Biochemist: The target is a DUF952 domain-containing protein from Umbelopsis.

Target sequence: MVDQAYLYKIILPDSAFIEQSPASQFEPTPFDVASGFVHLSTAQQTPNTANRFFSSNEAIWVLKIKSAHIASNIKWEMVTHSDDGSNDSFPHLFGTFSVADVADVAKLNKAEDGTWVFPQGWLQ

Starting binder sequence: RALYYYNYFLNLLKSLKDEEARERFIRIIKEIKEKYESGKISEEEAIEAFLKEMREFVKDFGP

Predicted complex (target, then binder):
């Protein structure tokens, strides 16, 4: 198990979930449904995931999730990407999380140079 | 609901660097969308078709 205080979910800007009651559950994205689990990222993985899957977007939100609240449903699975041959172990959530599990939200606009810039120290 | 799946997958495909794969998937999901909008398939059939194609995408490009 990787010692990660937080895990991260990248979503398109949408206030509907985060404005619900603390017990309200995140609705898995179509990508999550297709995969059979909710995709999460470590702090180290989050910038690359944003660049790989959201490079065409002008804005994304990133949910910072308390890993201790969801740890029992996380499987760390090795993924090898055929497009660049890289591999890494990613946290796959077999379940979902609630509003109460979210510690913070970063609302990002893509920089002019095409990169996603996170507030300094925000990815922990 | 079917159009939410279409739009979500289309958005992901716009970031895909492999042009040939991107164009193939976009063509396929546009055909599914057209069948749904013309009534040739149901909403549930359209969602299932989008999910089938998205699973193929995940195999090669998913985290």
């Amino acid at each position: 198990m990787v010692d990660q205080a937080y895990l991260y979910k990248i979503i398109l800007p949408d206030s509907a979930f985060i404005e619900q009651s603390p017990a309200s559950q995140f609705e898995p994205t179509p990508f999550d449904v297709a995969s059979g689990f909710v995709h999460l990222s470590t702090a180290q993985q989050t910038p690359n995931t944003a660049n790989r899957f959201f490079s065409s977007n002008e804005a994304i939100w990133v949910l910072k999730i308390k890993s201790a609240h969801i740890a029992s449903n996380i499987k760390w699975e090795m993924v090898t990407h055929s497009d660049d041959g890289s591999n890494d172990s990613f946290p796959h959530l077999f379940g979902t999380f609630s509003v109460a599990d979210v510690a913070d939200v970063a609302k990002l606009n893509k920089a002019e140079d095409g990169t996603w810039v996170f507030p300094q120290g925000w990815l922990q | 609901r079917a159009l939410y799946y279409y739009n979500y997958f289309l958005n992901l495909l716009k970031s895909l660097k492999d042009e040939e794969a991107r164009e193939r998937f976009i063509r396929i999901i546009k055909e599914i969308k057209e069948k749904y909008e013309s009534g040739k398939i149901s909403e549930e059939e359209a969602i299932e078709a989008f999910l089938k194609e998205m699973r193929e995408f995940v195999k090669d490009f998913g985290p």

Structural biologist: All structures and binding outcomes here are computed predictions, with no measurements behind them.

Biochemist: The first candidate mutates the binder with S15T/M54W/P63I. S15 hydrogen-bonds to target F53, S55 and S56, M54 rests on target P30, F31 and A34, and P63 lies against target F31, H39, F53 and F90. Is predicted binding diminished?

Structural biologist: Yes, diminished. T15 loses the hydrogen bonds, W54 keeps only target F31, and I63 loses target F90 and the backbone bonds proline made to target H39 and H92. Any of these could contribute.

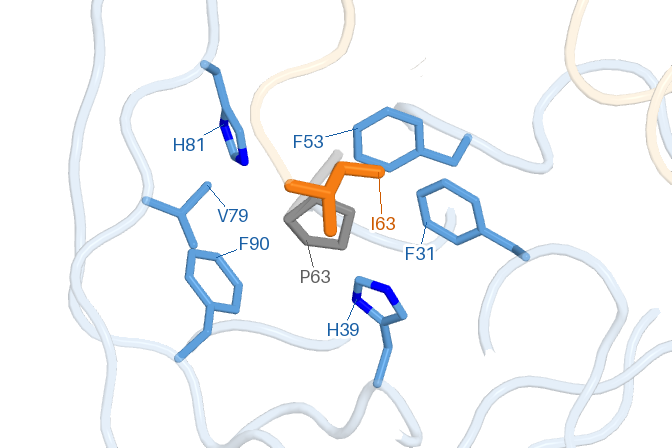
P63I near target F31, H39, F53 and F90, with the old side chain gray, the new one orange and target residues blue. Dashes in these pictures mark polar contacts in a single prediction; the description keeps to bonds found in a majority of the models.

Biochemist: Binder Y8 covers target T29, P30 and F31, and V58 touches target F31. Is Y8V/V58Y bad news for modelled binding?

Structural biologist: Yes, it suffers badly. V8 reaches only target P30. Y58 adds target F37 and H39, but binder P63 loses its bond to H39. Valine is probably too small to replace the ring at 8.

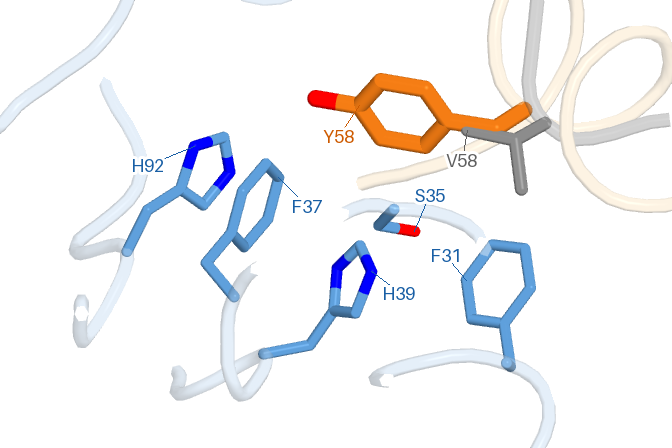
V58Y with target F31, F37 and H39.

Biochemist: Next is S15Q/R55H/F57L. Besides serine's hydrogen bonds, this involves R55, on target A34, and F57, on target F31 and F53. Say whether it raises predicted binding.

Structural biologist: It doesn't; it lowers it sharply. Q15 hydrogen-bonds only to target S56, and L57 has no lasting contact. H55 bonds to the backbone of target A34, apparently too little to offset the lost polar and aromatic contacts.

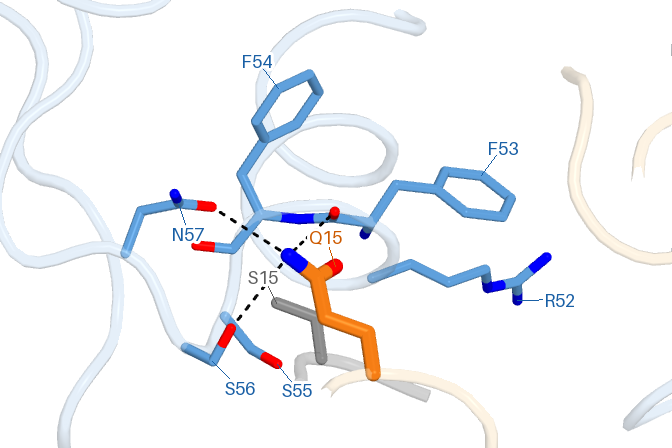
S15Q with target F53, S55 and S56.

Biochemist: Binder N11 hydrogen-bonds to target N57, beside the loop S15 holds. Is predicted binding diminished with N11Q/S15N?

Structural biologist: Yes, though the new residues look well connected. Q11 keeps target N57 and adds target L12, while N15 retains the backbone bonds. However, binder L12 and F57 both leave target F53, so the longer side chains may shift the surrounding packing.

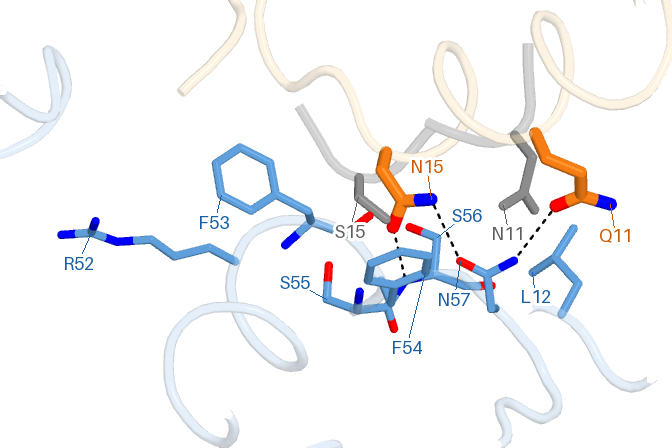
S15N and N11Q with target L12, F53, S55, S56 and N57.

Biochemist: What about E53Y/P63Y? Binder E53 has no stable contact, and P63 sits among target F31, H39, F53 and F90. Bad news for modelled binding?

Structural biologist: No, good news: it rises, and this becomes the parent sequence. Y63 keeps those neighbors and the backbone bonds to target H39 and H92, and adds target T49. A larger ring plausibly fills this aromatic pocket better. Binder Y53 stays off the target, though an indirect contribution remains possible.

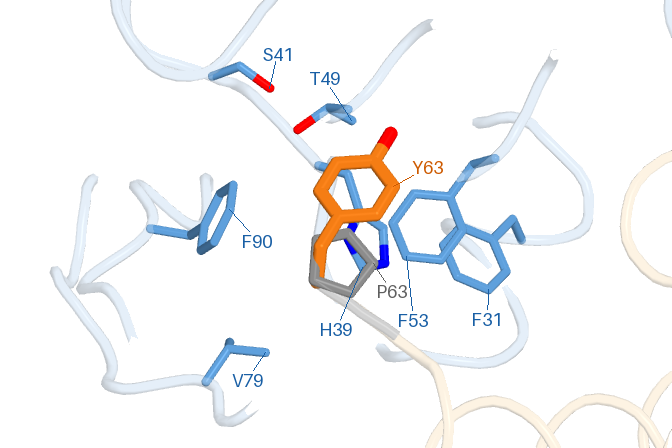
P63Y with target F31, H39, T49, F53 and F90.

Biochemist: In this parent, Y8 also touches target L12 and hydrogen-bonds to target T29. N11 contacts target S56 and N57, and V58 target F31 and A34. Say whether Y8E/N11E/V58I raises predicted binding.

Structural biologist: It doesn't; it lowers it. E8 keeps only target P30, and E11 hardly reaches the target, while I58 adds target S35. Glutamate seems a poor substitute for a ring over this largely nonpolar patch.

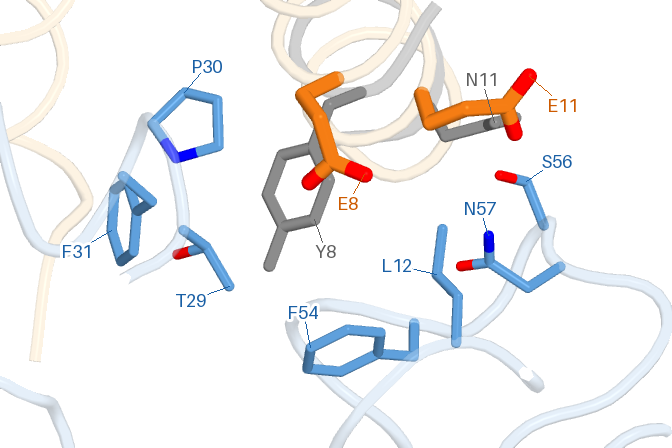
Y8E and N11E with target T29, P30, F31, S56 and N57.

Biochemist: Binder L12 leans on target F31 and F53, and F61 on target S82. Does L12F/F61V diminish predicted binding?

Structural biologist: No, it is about the same, and the parent stays. F12 keeps leucine's partners, V61 only grazes the target, and binder M54 loses target P30 and F31. Either both mutations are tolerated or their effects cancel.

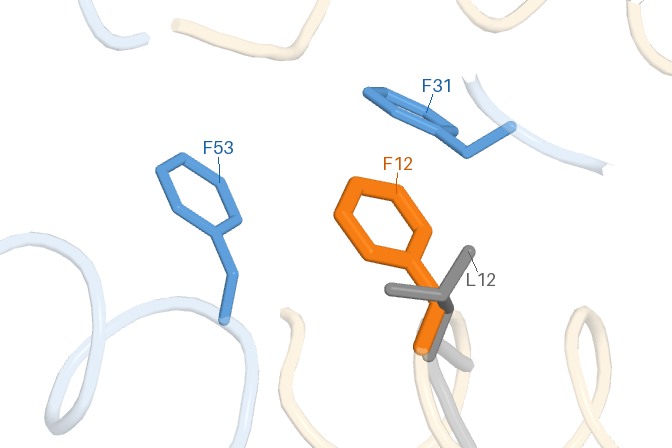
L12F with target F31 and F53.

Biochemist: Y8R/S15K replaces the ring over target P30 and F31 and the serine bonded to target F53, S55 and S56. Is that bad news for modelled binding?

Structural biologist: Yes, very. The complex has no reliable predicted arrangement, so I can't describe new contacts. Long, charged side chains may suit neither a flat patch nor a close-fitting loop.

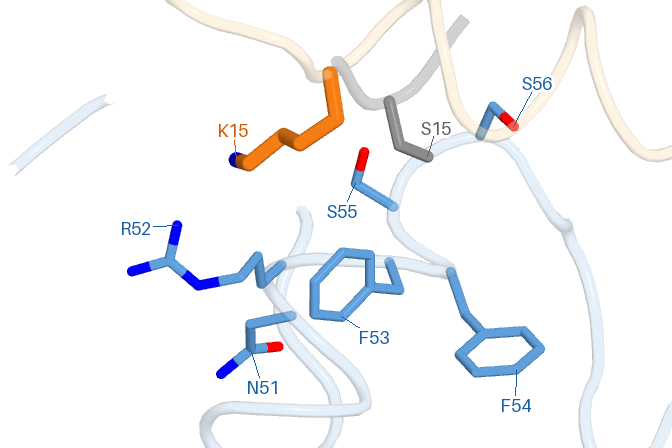
S15K with target F53, S55 and S56.

Biochemist: Binder K17 forms a salt bridge with target D83, M54 covers target P30, F31 and A34, and D60 skims target S82. Say whether K17Y/M54D/D60S raises predicted binding.

Structural biologist: It doesn't; it drops steeply. Y17 touches target D83 without the charge pairing, and D54 all but leaves its patch. S60 gains a backbone bond to target S82, but binder S15 loses its bonds to the target backbone. A carboxylate facing nonpolar residues is one likely cost.

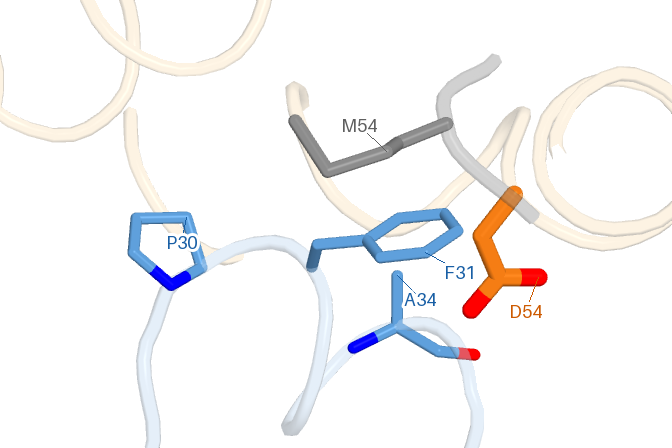
M54D with target P30, F31 and A34.

Biochemist: Now Y8E/V58L/Y63P. Y8 spans target L12 and T29 to F31, V58 meets target F31 and A34, and Y63 fills the aromatic pocket. Is predicted binding diminished?

Structural biologist: Yes. E8 again holds only target P30, and P63 only target H39 and F53. L58 touches target F31 and S35. Losing both tyrosines probably matters, and obscures what leucine does.

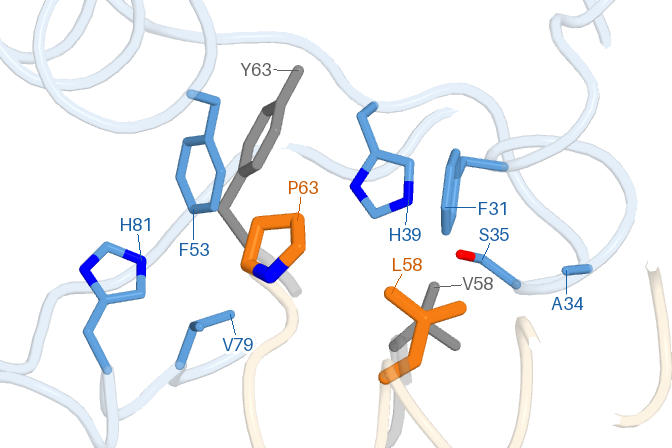
Y63P and V58L with target F31, S35, H39 and F53.

Biochemist: S15W/R55D/Y63L changes the loop-bonding serine, the arginine on target A34 and the pocket tyrosine. Does that spell trouble for modelled binding?

Structural biologist: Yes, it suffers severely, and no trustworthy placement emerges. Tryptophan may be too bulky for the loop and leucine may underfill the pocket, but there are no contacts to support either idea.

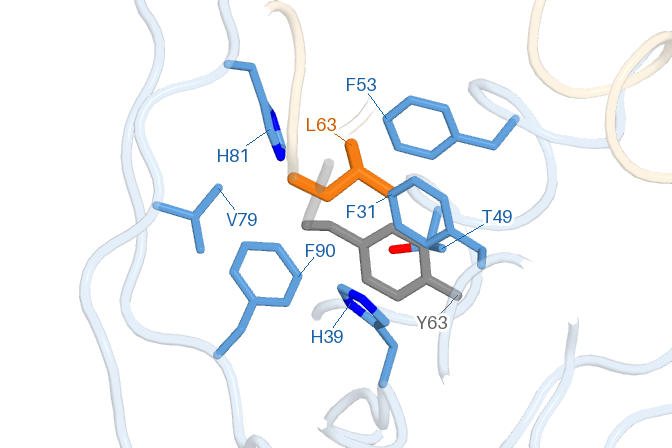
Y63L with target F31, H39, T49, F53 and F90.

Biochemist: Binder V58 sits on target F31 and A34, while G62 only brushes target F31, F53 and V79. Say whether V58L/G62P raises predicted binding.

Structural biologist: It does, giving a new parent sequence. L58 keeps target F31, P62 settles against target V79, and binder F9 now reaches target F31. Proline adds nonpolar surface and may stiffen the tail ahead of Y63, though I can't separate its effect from leucine's.

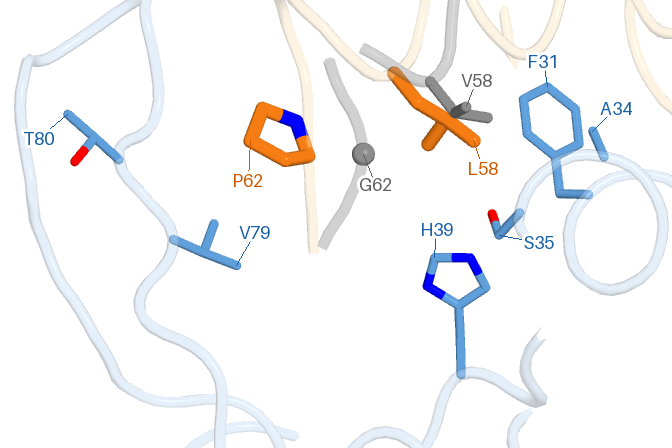
V58L and G62P with target F31, A34 and V79.

Biochemist: Y8 still lies on target L12, T29, P30 and F31, and R55 on target A34. Is predicted binding diminished with Y8H/R55K?

Structural biologist: Yes, diminished. H8 loses target L12 but keeps the rest, and K55 stays on target A34. The smaller, more polar ring may cover the patch less well, although such modest contact changes explain little.

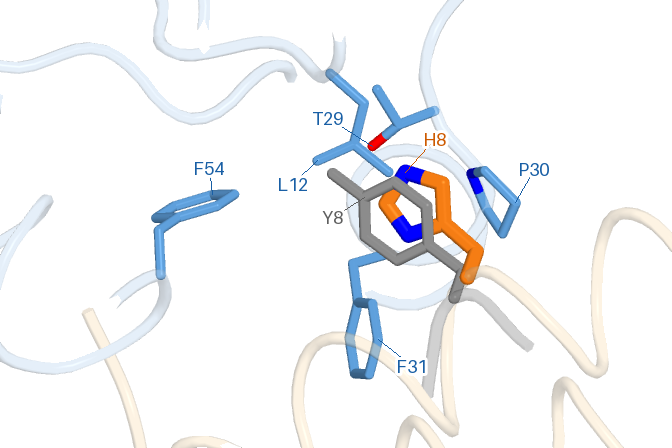
Y8H with target L12, T29, P30 and F31.

Biochemist: Y8E/L12F/M54I changes that same tyrosine, the leucine on target F31 and F53, and the methionine on target P30, F31 and A34. Bad news for modelled binding?

Structural biologist: Yes, it falls. F12 adds target F54 and I54 keeps methionine's partners, but E8 touches only target P30. Glutamate is the likeliest culprit, since every candidate carrying it sheds that packing and fares worse.

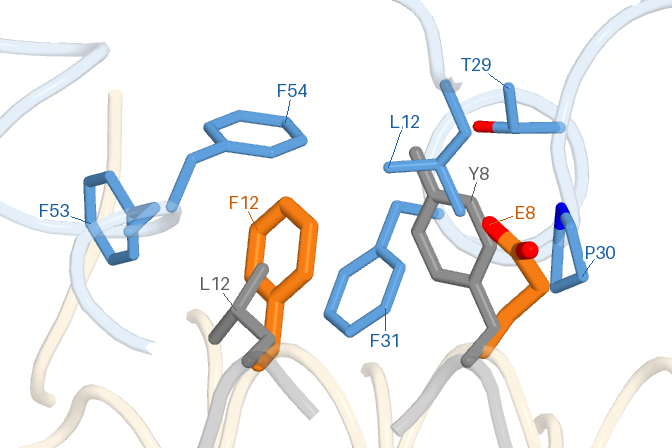
Y8E and L12F with target T29, P30, F31, F53 and F54.

Biochemist: Binder Y5 rests on target P30, and L16 scarcely meets target R52. Say whether Y5F/L16P raises predicted binding.

Structural biologist: It doesn't; it lowers it greatly. F5 keeps target P30 and P16 grazes target S55, but binder S15 loses target F53 and F54. Proline, with its restricted backbone and no amide hydrogen, may distort the helix end that positions S15.

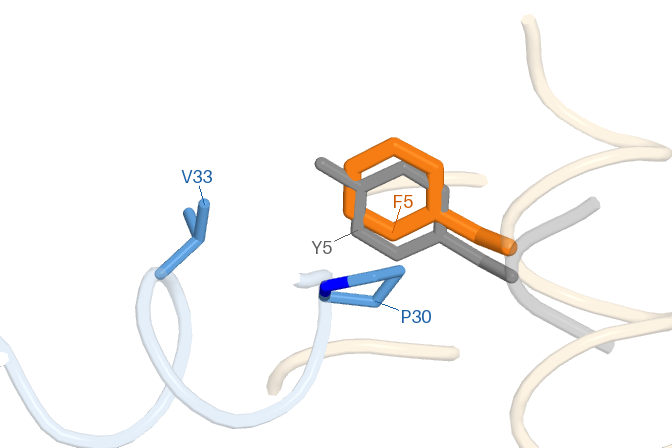
Y5F with target P30 and V33.

Biochemist: Consider Y5F/N11Q/L12R. Y5 touches target P30, N11 has a backbone bond to target S56, and binder L12 lies on target F31 and F53. Is predicted binding diminished?

Structural biologist: No, it is enhanced, and this becomes the parent sequence. F5 keeps target P30, Q11 contacts target L12 and N57, and R12 lies against target F31 and F54, as its long chain and flat guanidinium permit. Binder S15 trades target F53 for N57, and P62 gains target F53 and H81. No mutation earns sole credit, but Y5F and N11Q now look less likely to explain their earlier candidates' setbacks.

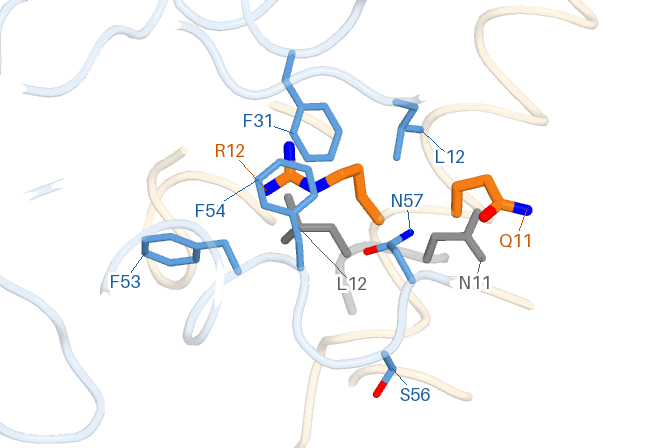
L12R and N11Q with target L12, F31, F54 and N57.

Biochemist: Binder M54 covers target P30, F31 and A34, and F57 touches target F31. Is M54V/F57Y bad news for modelled binding?

Structural biologist: Yes, it suffers heavily. V54 loses target P30, Y57 makes no persistent contact, and binder Y63 loses its packing and backbone hydrogen bond with target I10. A shorter side chain and an added hydroxyl may together unsettle the cluster around target F31.

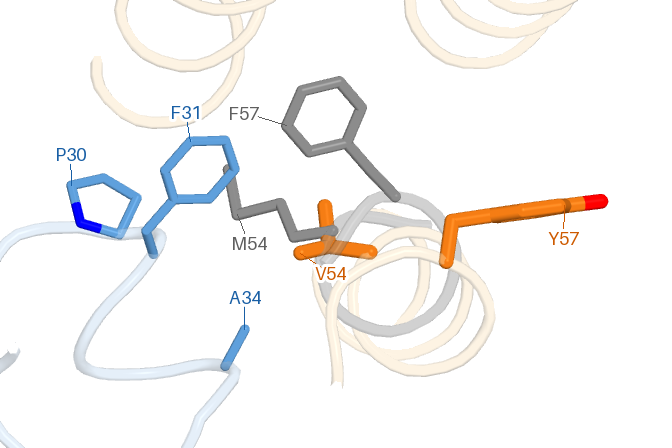
M54V and F57Y with target P30, F31 and A34.

Biochemist: Which sequence comes out best overall?

Structural biologist: The one carrying Y5F/N11Q/L12R/E53Y/V58L/G62P/P63Y. Its interface is confidently modelled, and its predicted binding is far better than the starting binder's.

Final binder sequence: RALYFYNYFLQRLKSLKDEEARERFIRIIKEIKEKYESGKISEEEAIEAFLKYMREFLKDFPY

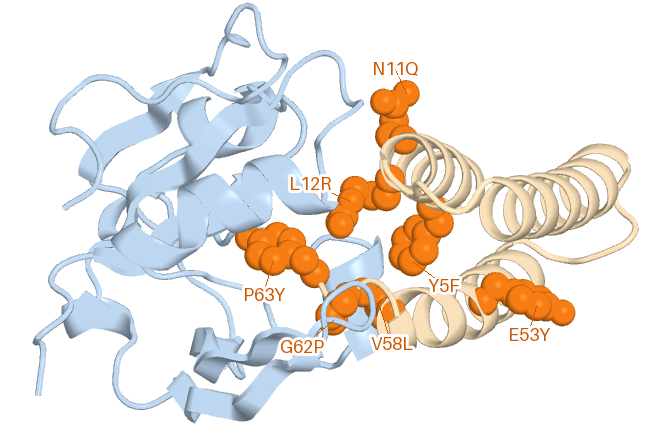
The final complex, with the target pale blue, the binder pale orange and side chains that differ from the start as orange spheres.

Biochemist: So what does this target want from a binder?

Structural biologist: The predictions favor broad nonpolar cover of target P30, F31 and A34. That comes from binder rings at 4, 5, 8, 9 and 57, especially tyrosine at 8, together with methionine at 54 and leucine at 51 and 58. They favor a small serine at 15, hydrogen-bonding to the loop around target S55 to N57, with a neutral amide at 11. Position 12 accommodates leucine, phenylalanine or arginine against the target's rings. In the tail, they favor proline at 62 beside target V79 and tyrosine at 63 in the pocket by target H39, T49 and F53.

They disfavor smaller or charged residues at 8, anything larger at 15, proline at 16, aspartate or valine at 54, leucine or tyrosine at 57, and nonaromatic residues at 63. Every candidate combines mutations, so each of these preferences is an inference.